The target was uracil phosphoribosyltransferase from Nostoc sp. Its binding site ran along the N-terminal strand and took in the neighbouring helices and loops.

Target sequence: MTVQLRVYVPPHPLIKHWLAVARDAATPSVLFRSAITELGRWLTYEAAREWLPTEETTVQTPLEICPATVINPQVPVAVVPILRAGLGLLEGAQTVLPLASIYHLGLVRNEETLEASCYLNKLPEKFDPQTRVLITDPMLATGGSIMKAMSELTERGVDPSLVRIVSVVAAPPALQKLNAAYSGLIVYTATIDETVNDQGFIVPGLGDAGDRIFGT

Starting minibinder, 77 residues: LPANVQIVELPSRIDDGGVDVDITVTMTFVLEGDAVDINITADSSASSSSDKSNDEIARLMAEALRQYKRWAPRARQ

The two are predicted to dock like this:
């Protein structure tokens, strides 16, 4: 069987800059959180380019009526941050998608089975099939959390080809799980690192994103 | 092959529950200035995925990424 995944690492020097700030172990929590916010902004901007639906209309300027292209208000847009660390990316993503609905997912992994479960699930029972969903999760490591999030979304009628994932660092184990299960997904990430260690951390990575964002 | 494109194709064979499974991972890296667009294709002789095949594909992806990271700086010169 053949499966295909697309991963895009955008060219922007600001994305590279804030990634370097986030990787640096000496970066204090306040600046780390700012870096993740900026990464969320610019990665979401890149993800939106060919994903948001538009429509043609007219607008009245102070001088005349002219044609215009606007975001189609009839197509729902949702942002799904995976708690805690996804909240850091959400801050920037909201500035790009100010009218999106926000649905929080709190996920916890069983240390023995490695299965993920929800301790908080704010998703509606059903999504409109045309809904665009942006998932924010800074670290795509073992893939347990993102796979649970995708399962919850698809159970509620979300089309995987209309899902975009924004991450800071992604690694092969998570990427392969997505690749094996879902078609049409695109991952937007600041970088890809090769290794996930025995403790489930991406290497070189940036440490524990949740702890560094929130000072814990 | 254009100078801004690298294709890394890595074959493997694993024993999964007494069955030989042939795996090929292809990663295509397209440089666009400082950007990279990555397409990942995994071909398997198995009819469905397993934890063992997913782990091997991830291992092959890591090797392909190492090859990319050696290549990309030279390609950008």

The binder's third strand paired with target M1 to V9, while its helix lay across target P172, Q176 and E194. All structures and outcomes here were computed, and none was tested experimentally. Each design was compared with its parent, the best binder up to that point.

Predicted binding was reduced after changing K to A at position 69. From the binder's helix, lysine had formed salt bridges with target D193 and E194 and a hydrogen bond to the I192 backbone. Alanine held no lasting contact, suggesting that this acidic loop needed a longer, charged partner. K69 stayed.

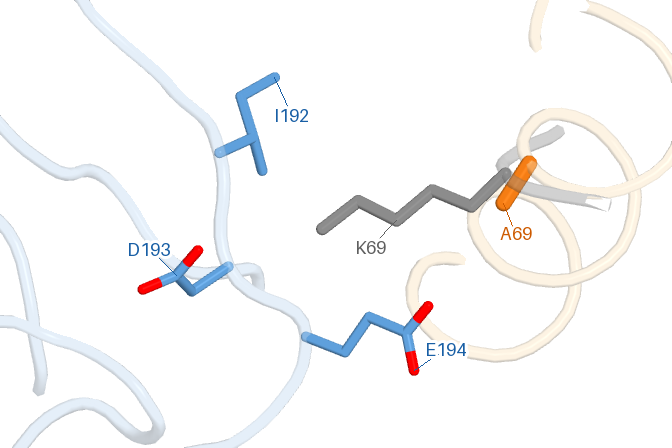
K to A at position 69, with the old side chain gray, the new one orange, and target I192, D193 and E194 blue. In every panel, a dashed line is a polar contact in that particular model; the text counts only contacts that most of the models share.

With A to T at position 42 and I to A at position 57, the binder was predicted to rank above the parent. Threonine kept the strand's backbone bond to target V3 and added hydrogen bonds to Q176 and N179, while helix position 57 still touched target Q176. The new hydroxyl plausibly suited those amides, though neither change was tested alone. Both were carried forward.

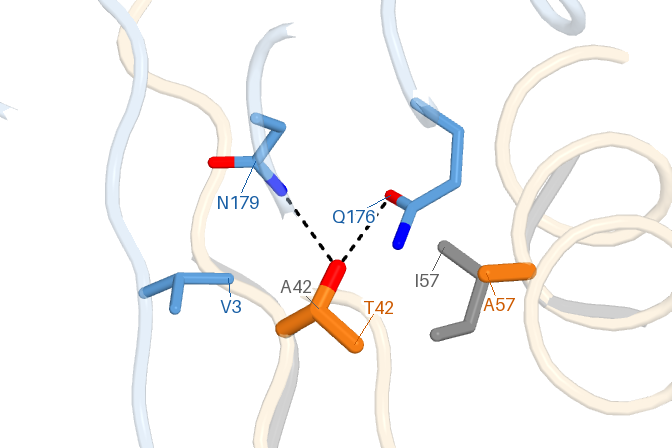
A to T at position 42 and I to A at position 57, with target V3, Q176 and N179.

Carrying K to R at position 69, the design was expected to bind like the parent. Arginine kept the salt bridge to target E194 but lost the links to D193 and I192, so a positive charge near E194 may have been enough. The parent was retained.

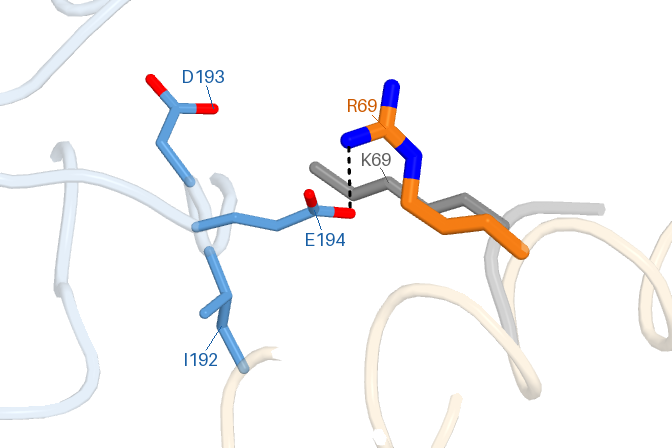
K to R at position 69, beside target I192, D193 and E194.

The variant with E to Y at position 32 and V to I at position 36 was modelled as binding far worse. On the binder's second strand, glutamate had only grazed target P11, and tyrosine found no stable partner. Isoleucine kept the backbone bond to target V9 but lost valine's side-chain contact there, perhaps because it fitted poorly. Either change could have been responsible, and neither was kept.

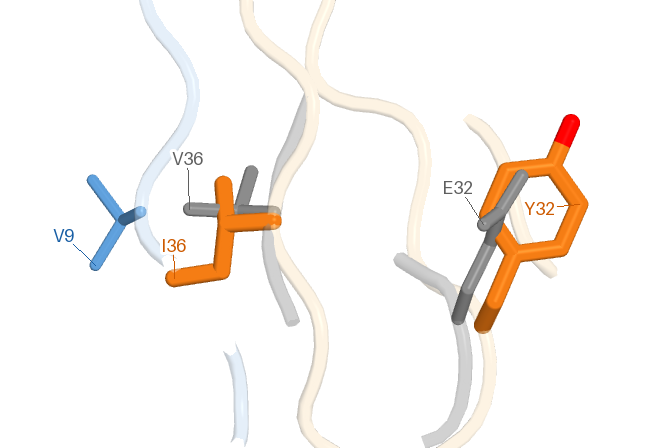
E to Y at position 32 and V to I at position 36, with target V9.

The mutant with A to G at position 35 was predicted to bind more avidly than the parent. Alanine had rested against target Y8 and P11, whereas glycine only brushed V9, P10 and P11. Nearby, binder E32 gained a hydrogen bond to target Y8, and binder D34 traded its salt bridge with target K16 for a backbone hydrogen bond. Glycine's flexibility may have let this end of the strand settle differently. This design became the parent.

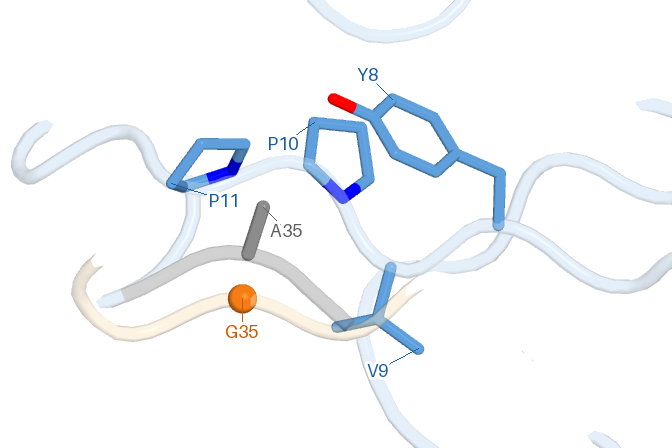
A to G at position 35, near target Y8, V9, P10 and P11.

Computed binding fell after changing V to L at position 36. Both residues bonded to the backbone of target V9 and lay against it, so the local contacts did not explain the drop. Leucine's extra bulk or lower preference for strands might have mattered. Valine stayed.

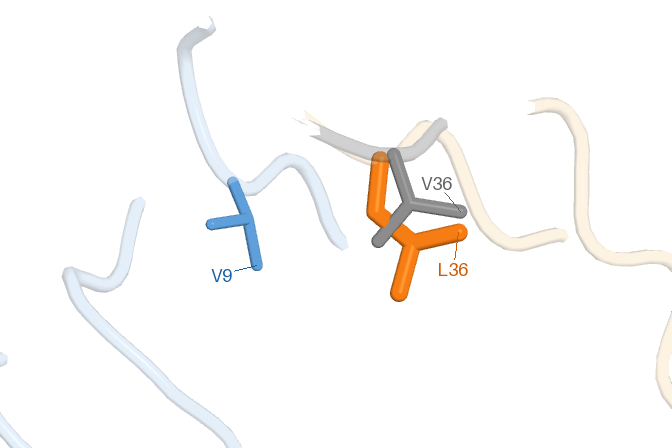
V to L at position 36, opposite target V9.

With N to D at position 54, the binder's predicted rank was alongside the parent's. Either side chain on the helix touched target Q176 and hydrogen-bonded to it, consistent with both offering an acceptor oxygen. The change was not kept.

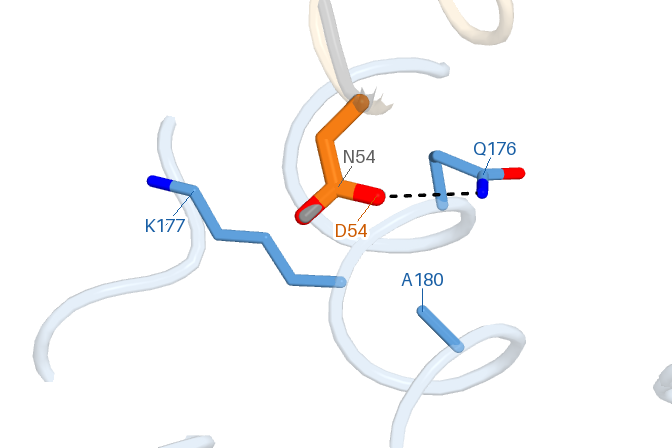
N to D at position 54, near target Q176, K177 and A180.

Carrying S to F at position 49, the binder was expected to bind better than the parent. The loop serine had scarcely reached target M1 and A180, but phenylalanine nestled against both, and against V3. The ring probably covered a nonpolar patch that the small, polar serine had left open. F49 was carried forward.

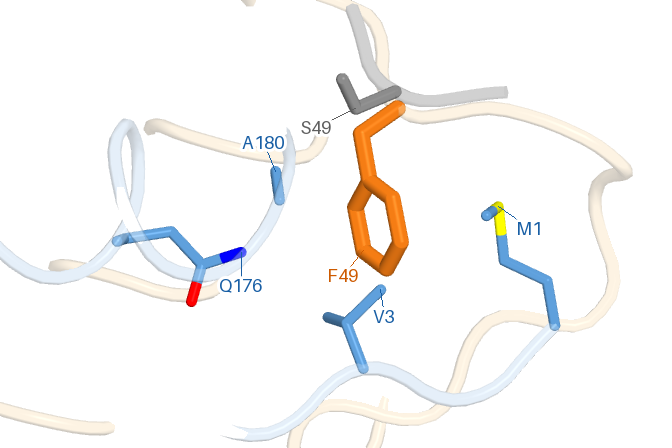
S to F at position 49, with target M1, V3, Q176 and A180.

The variant with K to R at position 69, made on this new parent, was modelled as binding about as well. Arginine again lost the salt bridge to target D193 and kept the one to E194, this time also holding the I192 backbone. Charge seemed to matter more than exact shape. Lysine remained.

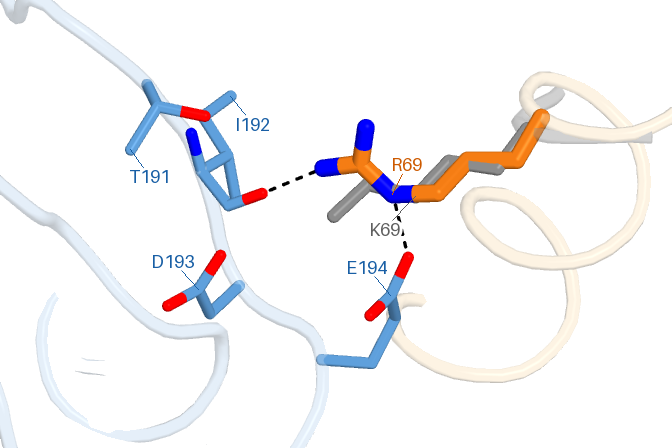
K to R at position 69, beside target T191 to E194.

The mutant with A to V at position 58 was predicted to bind much as the parent did. Valine kept the helix's contacts with target P172 and P173 and also reached Q176, but binder T42 and M61 lost some packing, possibly offsetting that gain. Alanine stayed.

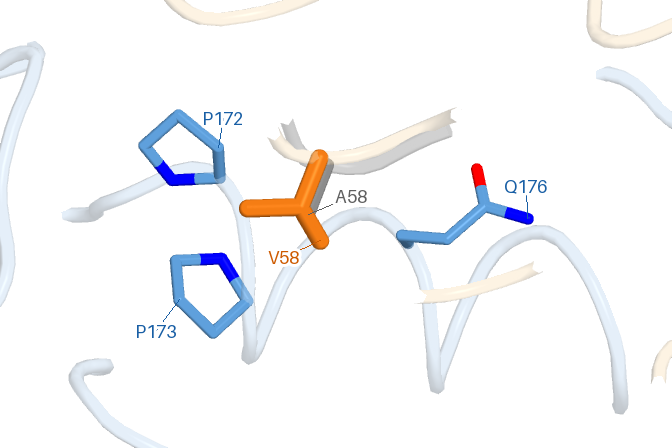
A to V at position 58, against target P172, P173 and Q176.

Predicted binding was reduced after changing I to W at position 40 and K to Y at position 69. Tryptophan preserved the backbone bond to target L5 and the contact with L175, and extended to P172 and Q176. Tyrosine still bonded to the target's I192 backbone but could not form lysine's salt bridges. Lost charge would fit the earlier alanine result, although the bulky tryptophan could also have contributed. Both were dropped.

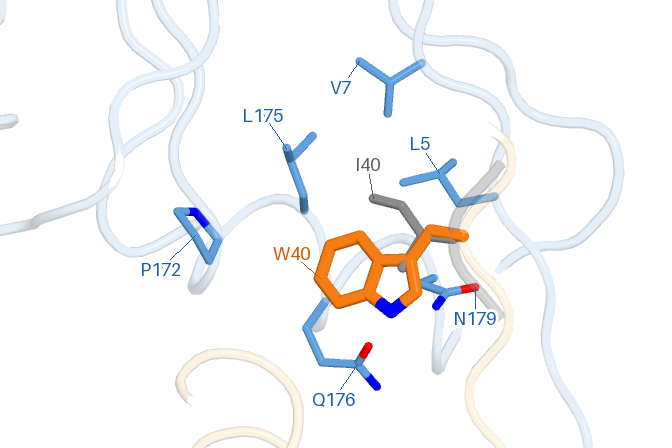
I to W at position 40, among target L5, V7, P172, L175, Q176 and N179.

With I to M at position 38 and T to Y at position 42, the design was computed to rank slightly below the parent. Methionine kept the strand's contacts with target V7 and added I192. Tyrosine leaned on target V3 but gave up threonine's hydrogen bonds to Q176 and N179. That loss was a possible cause, though the changes were not separated. The parent stood.

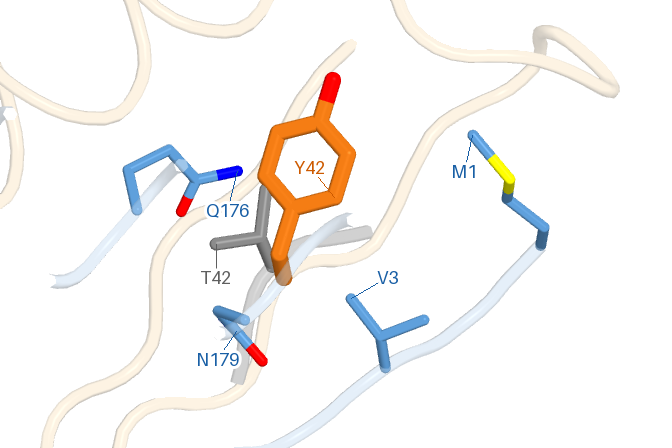
T to Y at position 42, near target M1, V3, Q176 and N179.

Carrying V to Y at position 36 and I to K at position 38, the binder was expected to bind far worse than the parent. The pose shifted: position 38 left target V7 to pair with V9, and position 36 moved from V9 to target Y8, E46, R49 and Y188. A large ring and a charge probably could not both fit where compact nonpolar residues had been. Neither was kept.

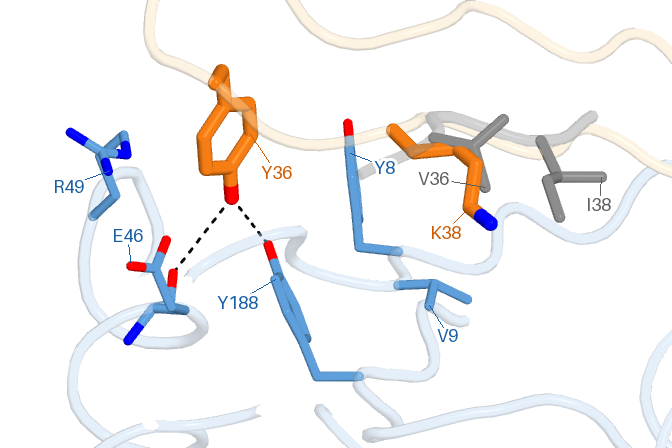
V to Y at position 36 and I to K at position 38, with the old binder overlaid on the new pose beside target Y8, V9, E46, R49 and Y188.

The variant with D to E at position 37 was predicted to bind about as well as the parent. The longer acid preserved the strand's salt bridge to target R6 and its contact with Y8, suggesting some tolerance for length. Aspartate was retained.

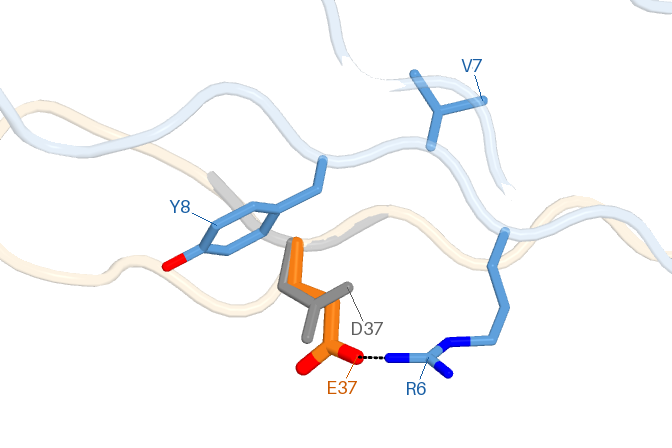
D to E at position 37, opposite target R6, V7 and Y8.

The best design combined G35, T42, F49 and A57. It was predicted to bind far better than the start, with a confidently modelled interface.

Final sequence: LPANVQIVELPSRIDDGGVDVDITVTMTFVLEGDGVDINITTDSSASSFSDKSNDEAARLMAEALRQYKRWAPRARQ

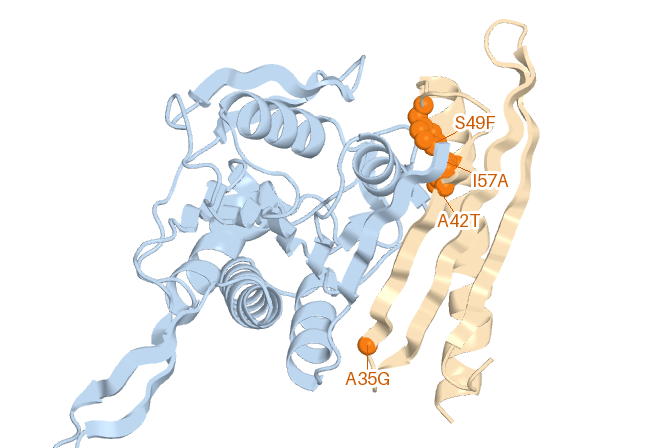
The final complex, with the target pale blue, the binder pale orange and side chains that differ from the start as orange spheres.

Overall, the predictions favored a binder strand paired with the target's N-terminal strand, with valine at position 36, aliphatic residues at 38 and 40, and an acid at 37 facing target R6. They also favored glycine at 35, an aromatic ring at 49 over target M1, V3 and A180, and threonine at 42 near target Q176 and N179, introduced together with alanine at 57. On the helix, binder M61 and L65 supplied nonpolar contact but were never varied, position 54 accepted asparagine or aspartate, and position 69 did best with lysine or arginine near target E194. The predictions argued against removing that charge or enlarging V36 and, on the evidence of paired changes only, against lysine at 38 or large aromatics at 32, 40 and 42.